# Swapping side chains on a minibinder against a CARDB domain-containing protein

The starting design was a 93-residue minibinder that sat against its target, a CARDB domain-containing protein from an Acidobacteriota bacterium, mainly through its second helix and second strand. All structures and changes in binding described here were computed, and none was checked by experiment.

Target sequence: MLSVTAVVAEDQQDVVLTGIEVSPAAPSAETLCKLTATIENTGNRAVYSFGFDVEVNGHSLPVYEKQLFLQVIEAGQSEEVALYNFWTSETGRPAPADGKLEVLVRLREARWVEVSDVEEDGETVEVWTPVGDVSGLPQTVELTLELK

Starting binder: MKLKLRFVVENPELLEKFKDKILELIKELEEILESGESKSAEIEVEIKSFDELYLVWKIIAELVDQLRENGIKGSWRMYKRPGKARFVIEIKQ

Backbone model:
């Protein structure tokens, strides 16, 4: 008798890089592309301060570091976050071999934070308390697109 | 030990606004470290924009990372209200 229920492993990944998207999906050699990632937080705390590495055709790209540092994903939520906008002509393409755009995104780090309200001198004050680093990182997602 | 700002600042004019308070905080932290005592230091700043919050918060986080890299138990806590943020850095030795 084989009935296998997928049992969540003891080392759950509470923060998951579930995918990336490049828009437009069929870029030409001179297209401004928007790169986004989808991050799911299934943990019981908020997560913030996302560190990403991005490569296109083997070349590292910058990311929106300020926005990613300040991005908060509440417990139980998923968010699409912008990583960078890039021109296909500016990615430092390898020698023209196959007309492909190879995108690699690595979620390298993220941090747990607790946010609560306290009363201070008759005012409500928002208190942010770091709790630790997210485990189960890095995570990598790759996407290959054909250039028109 | 000496604490340093180890990241590139996009807008040096913005940093200049907070520089004196940040340097005072760094001096206070260095005095705590030299004393060997477990103490906290704090800084309170007026924050008028998203960019100001990012700058100050990033500096605080980087200072705490620096402490941890050197084996010092450090943490930060932020008390945020409209127009103002207070950061407390606790050092346990």
């Amino acid at each position: 008798m084989l009935s296998v229920t997928a049992v969540v492993a003891e080392d759950q990944q509470d923060v998951v890089l579930t995918g990336i998207e490049v828009s437009p999906a069929a870029p030409s050699a001179e297209t401004l592309c928007k790169l986004t990632a989808t991050i799911e937080n299934t943990g019981n705390r908020a997560v913030y301060s996302f560190g990403f590495d991005v490569e296109v055709n083997g070349h590292s790209l910058p990311v929106y570091e300020k926005q990613l540092f300040l991005q908060v994903i509440e417990a139980g939520q998923s968010e699409e976050v912008a990583l960078y906008n890039f021109w296909t002509s500016e990615t430092g393409r390898p020698a023209p071999a196959d007309g492909k755009l190879e995108v690699l995104v690595r979620l390298r780090e993220a941090r747990w934070v607790e946010v609560s309200d306290v009363e201070e001198d008759g005012e409500t004050v928002e208190v942010w308390t770091p709790v630790g680093d997210v485990s189960g990182l890095p995570q990598t997602v790759e996407l290959t697109l054909e250039l028109k | 030990m000496k604490l340093k700002l180890r990241f590139v600042v996009e807008n040096p004019e913005l940093l200049e606004k907070f520089k004196d308070k940040i340097l005072e905080l760094i001096k206070e932290l260095e005095e705590i470290l030299e004393s060997g005592e477990s103490k906290s230091a704090e800084i309170e700043v007026e924050i008028k924009s998203f960019d100001e919050l990012y700058l100050v918060w990033k500096i605080i986080a980087e200072l705490v990372d620096q402490l941890r890299e050197n084996g010092i138990k450090g943490s930060w806590r932020m008390y945020k209200r409209p127009g103002k943020a207070r950061f407390v850095i606790e050092i346990k030795q």

On helix 2, the binder's F50, Y54, W57 and K58 covered the target's helical patch of K66, F69 and L70, while D51 and D65 formed salt bridges to target K66 and R111, respectively. Strand 2 ran alongside a target strand, with backbone hydrogen bonds from binder M78 to target W128 and from binder K80 to target E126.

Every swap was made in the binder, and each step was compared with the reference, meaning the best design up to that point.

## Step 1: A61V

A61, on helix 2, had no steady contact with the target. In the model, A61V appeared to leave the design better at binding, and it became the reference. The valine reached target F69, so its extra methyl groups probably filled spare room beside that ring.

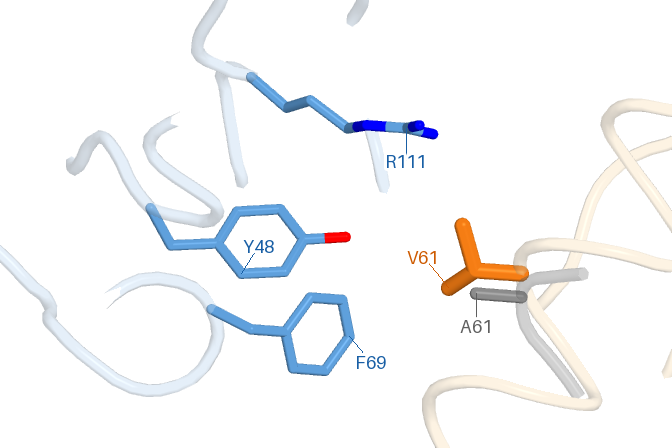
A61V near target Y48, F69 and R111, with the old side chain in gray, the new one in orange and target residues in blue. These views use one predicted model apiece and draw its polar contacts as dashes; only those that persist from model to model count as bonds in the text.

## Step 2: L15F+R77E

L15 on helix 1 made no lasting target contact, while R77 on strand 2 leaned against target V127. The predicted outcome of L15F+R77E was an improvement, and both swaps were kept. F15 stayed off the interface, and E77 only grazed target W128 and T129. These contacts did not explain the gain, and neither swap could be credited alone.

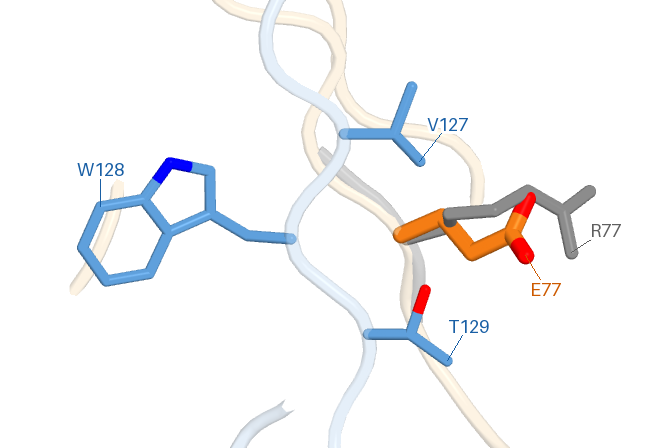
R77E beside target V127, W128 and T129.

## Step 3: M78W+Y79F

On strand 2, M78 lay against target W128 and shared a backbone hydrogen bond with it, and Y79 covered target V125 and V127. Built from the reference, M78W+Y79F was predicted to be a far weaker binder and was dropped. No reliable bound arrangement emerged. A bulky tryptophan may have disrupted the strand pairing, though this step could not separate the swaps.

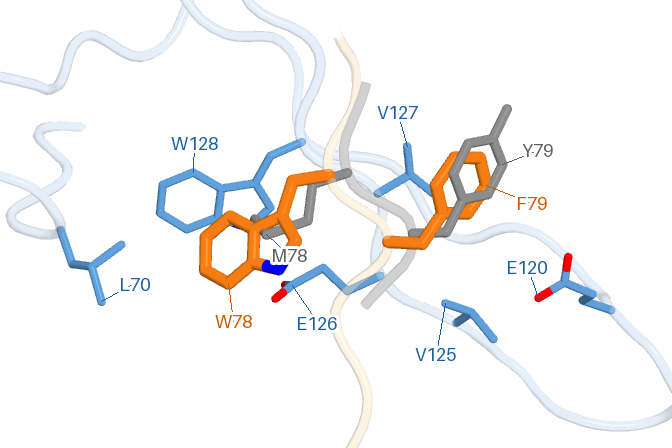
M78W+Y79F with target L70, E120 and V125 through W128.

## Step 4: K58Y

K58 on helix 2 rested against target F69. The K58Y variant was expected to lose affinity, so the lysine stayed. Tyrosine still met F69, but a salt bridge between binder R68 and target D133 disappeared, even as binder E77 gained a hydrogen bond to target T129. A rigid ring may have fitted here less easily than a flexible chain.

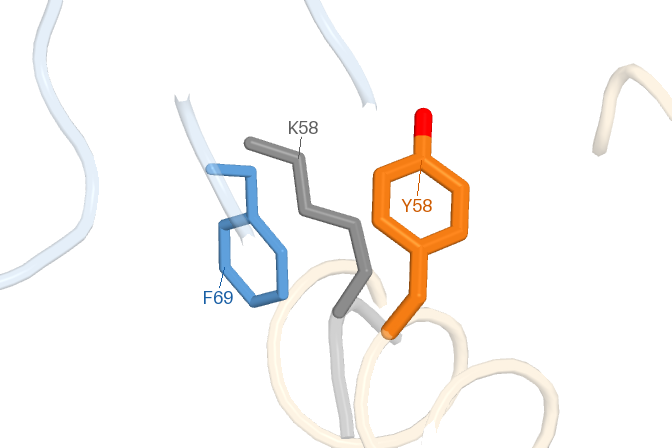
K58Y next to target F69.

## Step 5: L29V+D51E

L29 on helix 1 had no stable target partner, and D51 on helix 2 paired with target K66. As modelled, L29V+D51E left the design worse at binding, and neither swap was kept. E51 preserved the salt bridge and also lay against K66, while V29 remained off the interface. The contacts offered no clear cause, and either swap could have been responsible.

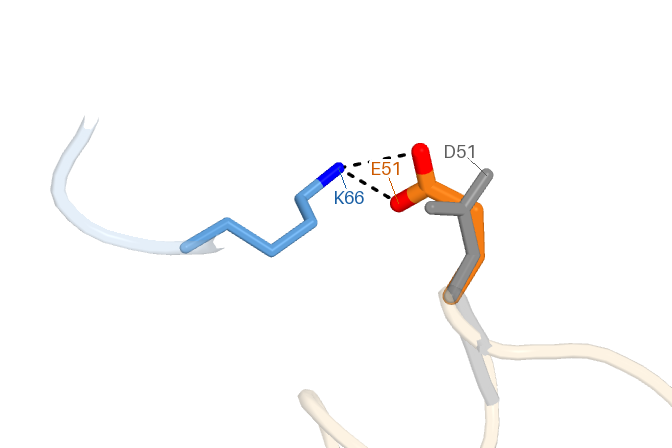
D51E next to target K66.

## Step 6: D65H

D65 on helix 2 formed a salt bridge with target R111. For engagement of the target, the computed outcome of D65H was a loss, and the reference stood. Histidine found no steady partner, and the bridge from binder R68 to target D133 went too. Removing the negative charge opposite the arginine was the likely cost.

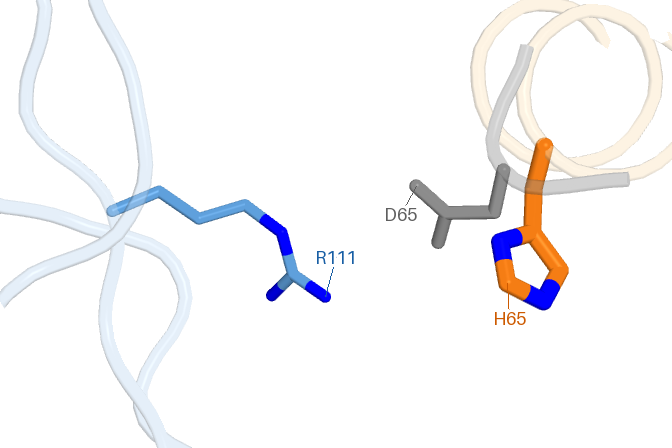
D65H with target R111.

## Step 7: K80N

K80 on strand 2 was hydrogen-bonded to target E126, backbone to backbone. The K80N variant came out as a much weaker predicted binder than the reference and was discarded. It could not be placed on the target with confidence. Asparagine has the same backbone groups but generally suits strands poorly, so it may have unsettled the pairing. It also removed a positive charge near an acidic stretch of the target.

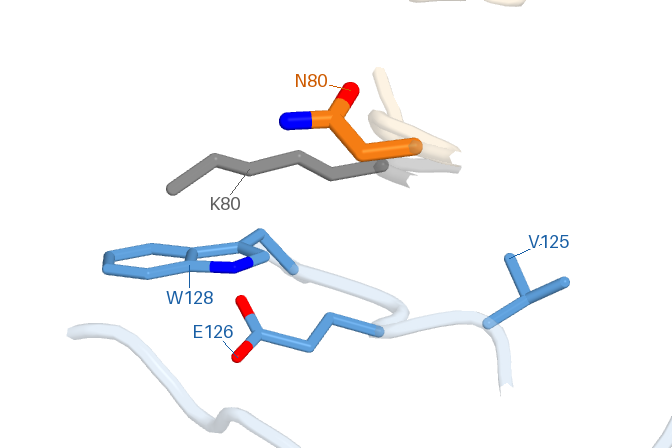
K80N laid onto the earlier design's pose, with target V125, E126 and W128.

## Step 8: Y54A

Y54 on helix 2 lay across target K66 and F69. Y54A was predicted to lower affinity and was not carried forward. Alanine touched target K66 and L70 but no longer reached F69, and binder R68 lost its bridge to target D133. A methyl group probably could not replace the surface that the ring had buried.

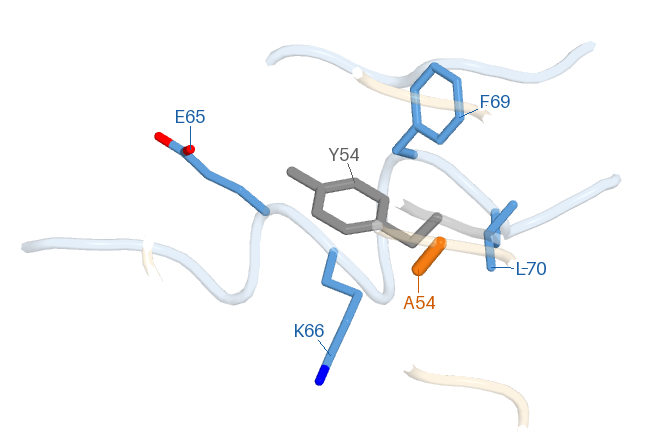
Y54A among target E65, K66, F69 and L70.

## Step 9: W57L

W57 on helix 2 spanned target Y48, F69, L70 and W128. In the model, W57L appeared to improve binding, and the variant became the new reference. Leucine kept only F69 and W128, while binder F50 picked up target K66 and Q67 and binder W76 let go of target Y48. The smaller side chain may have let the helix settle more comfortably, despite touching less itself.

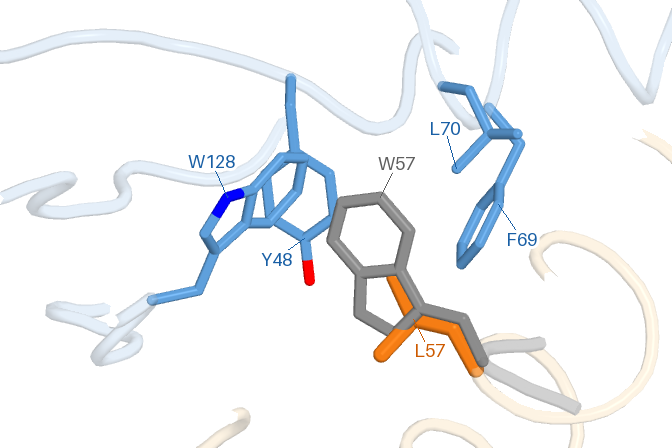
W57L among target Y48, F69, L70 and W128.

## Step 10: L57F+E77K

L57 sat against target F69 and W128, and E77 was now hydrogen-bonded to target T129. The predicted outcome of L57F+E77K was essentially no change, so the reference was retained. Phenylalanine added target Y48 and L70, and K77 touched T129 without the hydrogen bond. Both positions seemed to have some latitude, although opposing effects could have cancelled.

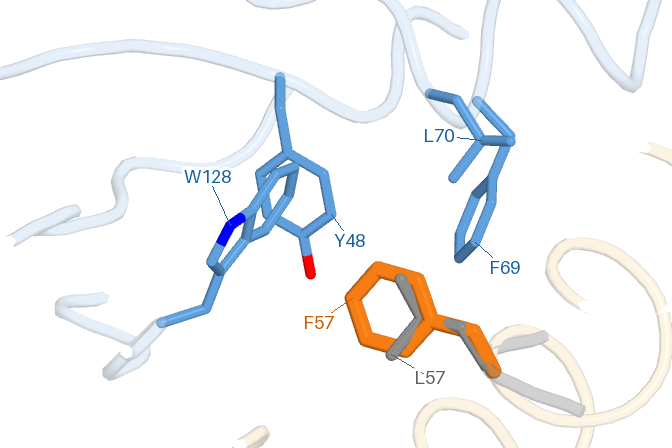
L57F among target Y48, F69, L70 and W128.

## Step 11: K80I

In this reference, K80 held target E126 through a backbone hydrogen bond, side-chain packing and a salt bridge. The K80I variant was the weaker binder by prediction and was set aside. Isoleucine kept the backbone bond but leaned on target W128, and the binder shifted position, with its F50 leaving target K66 and Q67. A strand-friendly residue was apparently not enough without lysine's charge and reach.

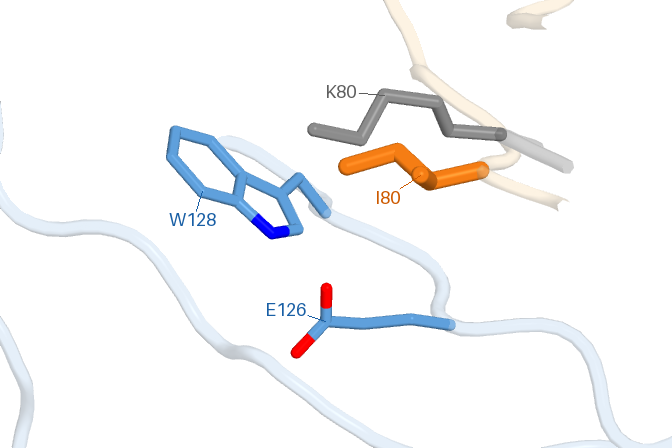
K80I with target E126 and W128.

## Step 12: Y79F

Y79 covered target V125 and V127. Y79F was expected to keep about the same affinity and was not adopted. Phenylalanine covered the same valines, suggesting that the hydroxyl was dispensable. That pointed to M78W as the likelier problem in step 3, though it was never tried alone and the reference had since changed.

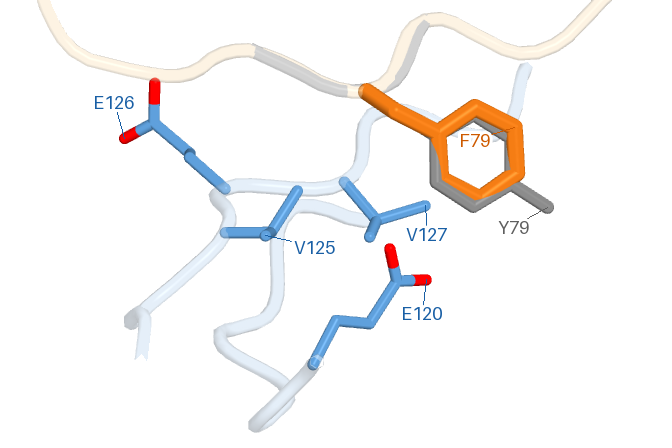
Y79F with target E120, V125, E126 and V127.

## Step 13: R86N

R86 on strand 3, originally salt-bridged to target E120, by now only brushed it. As modelled, R86N left binding no better or worse, and arginine stayed. Asparagine made no steady target contact, so the fringe interaction had probably contributed little.

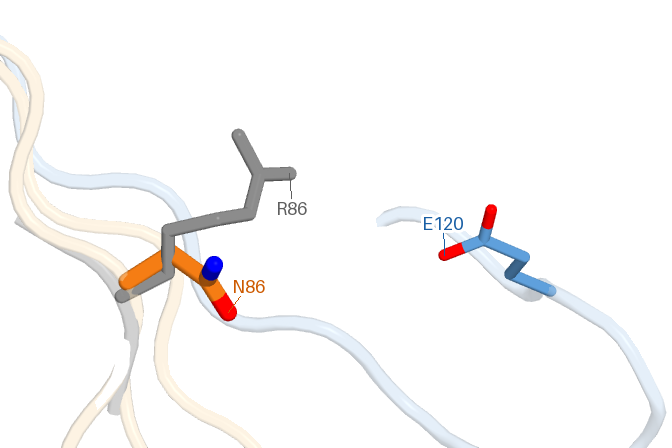
R86N with target E120.

## Step 14: K58F

K58 still rested on target F69. The computed outcome of K58F was a loss of binding, and the swap was rejected. Phenylalanine touched F69, as tyrosine had in step 4. The contacts gave no clear reason, but the two results suggested that lysine's flexibility or charge served better here than an aromatic ring.

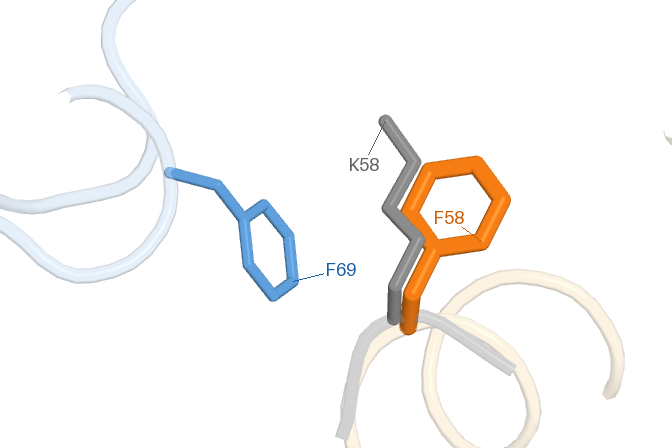
K58F next to target F69.

## Step 15: D65M

D65 remained paired with target R111. Made from the reference, D65M was predicted to be the weaker binder and went no further. Methionine had no lasting target contact, and binder L57 and V61 lost touch with target W128 and F69, respectively. Together with D65H, this suggested that the salt bridge helped hold this part of the helix in place.

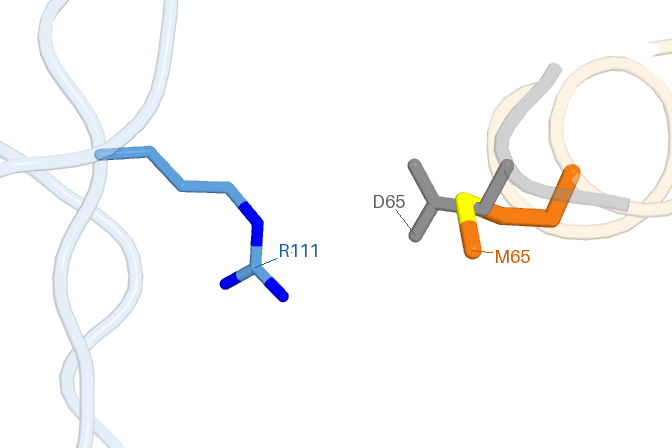
D65M with target R111.

## Step 16: R86K

R86 had only its glancing contact with target E120. The R86K variant was predicted to roughly match the affinity of the reference, which stayed as it was. Lysine did not engage the target. Since keeping the charge and removing it gave similar results, this position appeared to matter little.

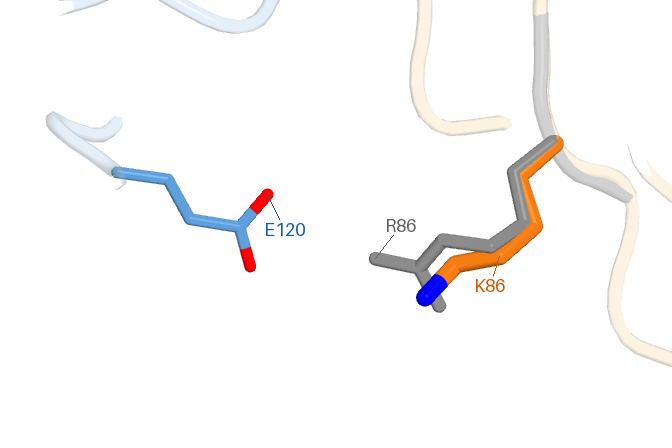
R86K with target E120.

## Step 17: Y54E+L57W

Y54 contacted target K66 and F69, and L57 contacted target F69 and W128. In the model, Y54E+L57W appeared to make binding far worse, and the pair was dropped. E54 merely skimmed target L70 and formed no bridge to K66. W57 met target Y48, L70, V72 and W128, leaving neither position on F69. Placing a charge beside a hydrophobic patch and undoing step 9 may both have contributed.

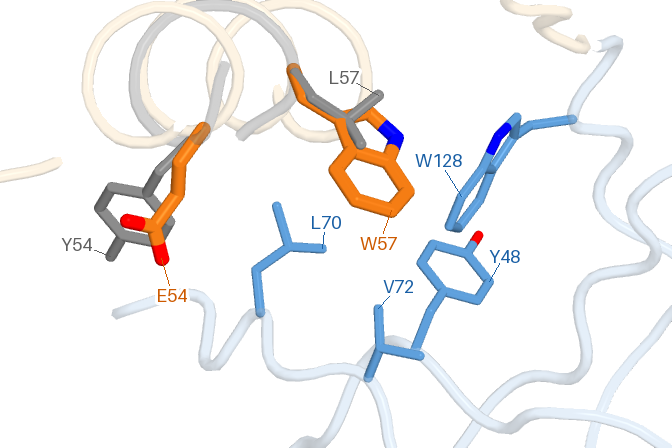
Y54E+L57W, with the old binder laid onto the new pose, near target Y48, L70, V72 and W128.

## Step 18: R81K

R81 on strand 2 formed salt bridges with target E120 and E123. The predicted outcome of R81K was no real change, and the reference held. Lysine kept the E123 bridge, gave up E120 and touched target V125. Either positive side chain seemed adequate here.

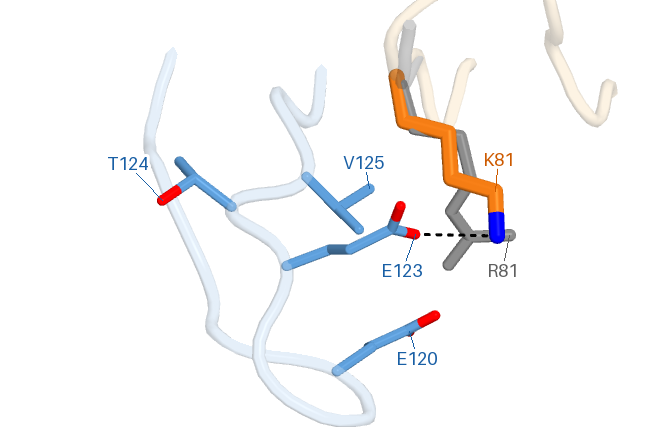
R81K with target E120, E123, T124 and V125.

## The best design and what the target wanted

The best design was the reference from step 9, carrying L15F+W57L+A61V+R77E. It was predicted to bind far better than the start, with a confidently modelled interface.

Final binder: MKLKLRFVVENPELFEKFKDKILELIKELEEILESGESKSAEIEVEIKSFDELYLVLKIIVELVDQLRENGIKGSWEMYKRPGKARFVIEIKQ

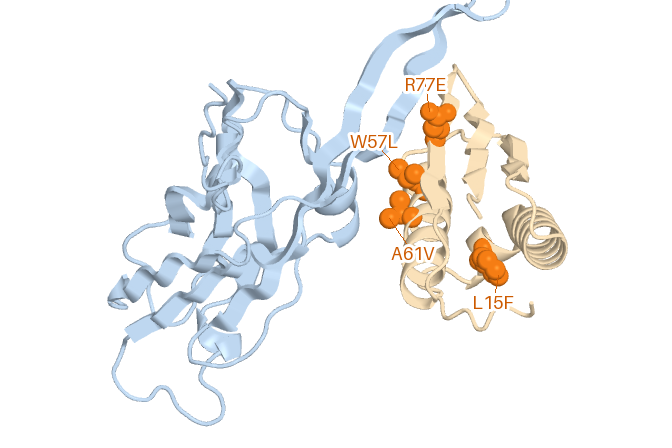
The whole final complex, with the target in pale blue, the binder in pale orange and the side chains that differ from the start as orange spheres.

Along helix 2, the predictions favored well-fitted hydrophobic cover for target F69 and its surroundings: valine at binder position 61, tyrosine at 54, and leucine over tryptophan at 57, where phenylalanine was possibly acceptable too. They also favored lysine at 58 and a negative charge at 65, facing target R111. Binder F50, L53 and W76 added packing but were never varied, and the bridge from binder D51 to target K66 was never tested alone.

Along strand 2, they favored intact backbone pairing with target E126 and W128, with methionine retained at binder position 78, tyrosine or phenylalanine at 79, lysine at 80 and either arginine or lysine at 81. Binder position 86 was tolerant, and 77 may have been as well.

The changes to avoid, by these predictions, were removing the binder's ring at 54, adding one at 58, giving up the acid at 65, replacing the lysine at 80 and, probably, crowding 78 with tryptophan.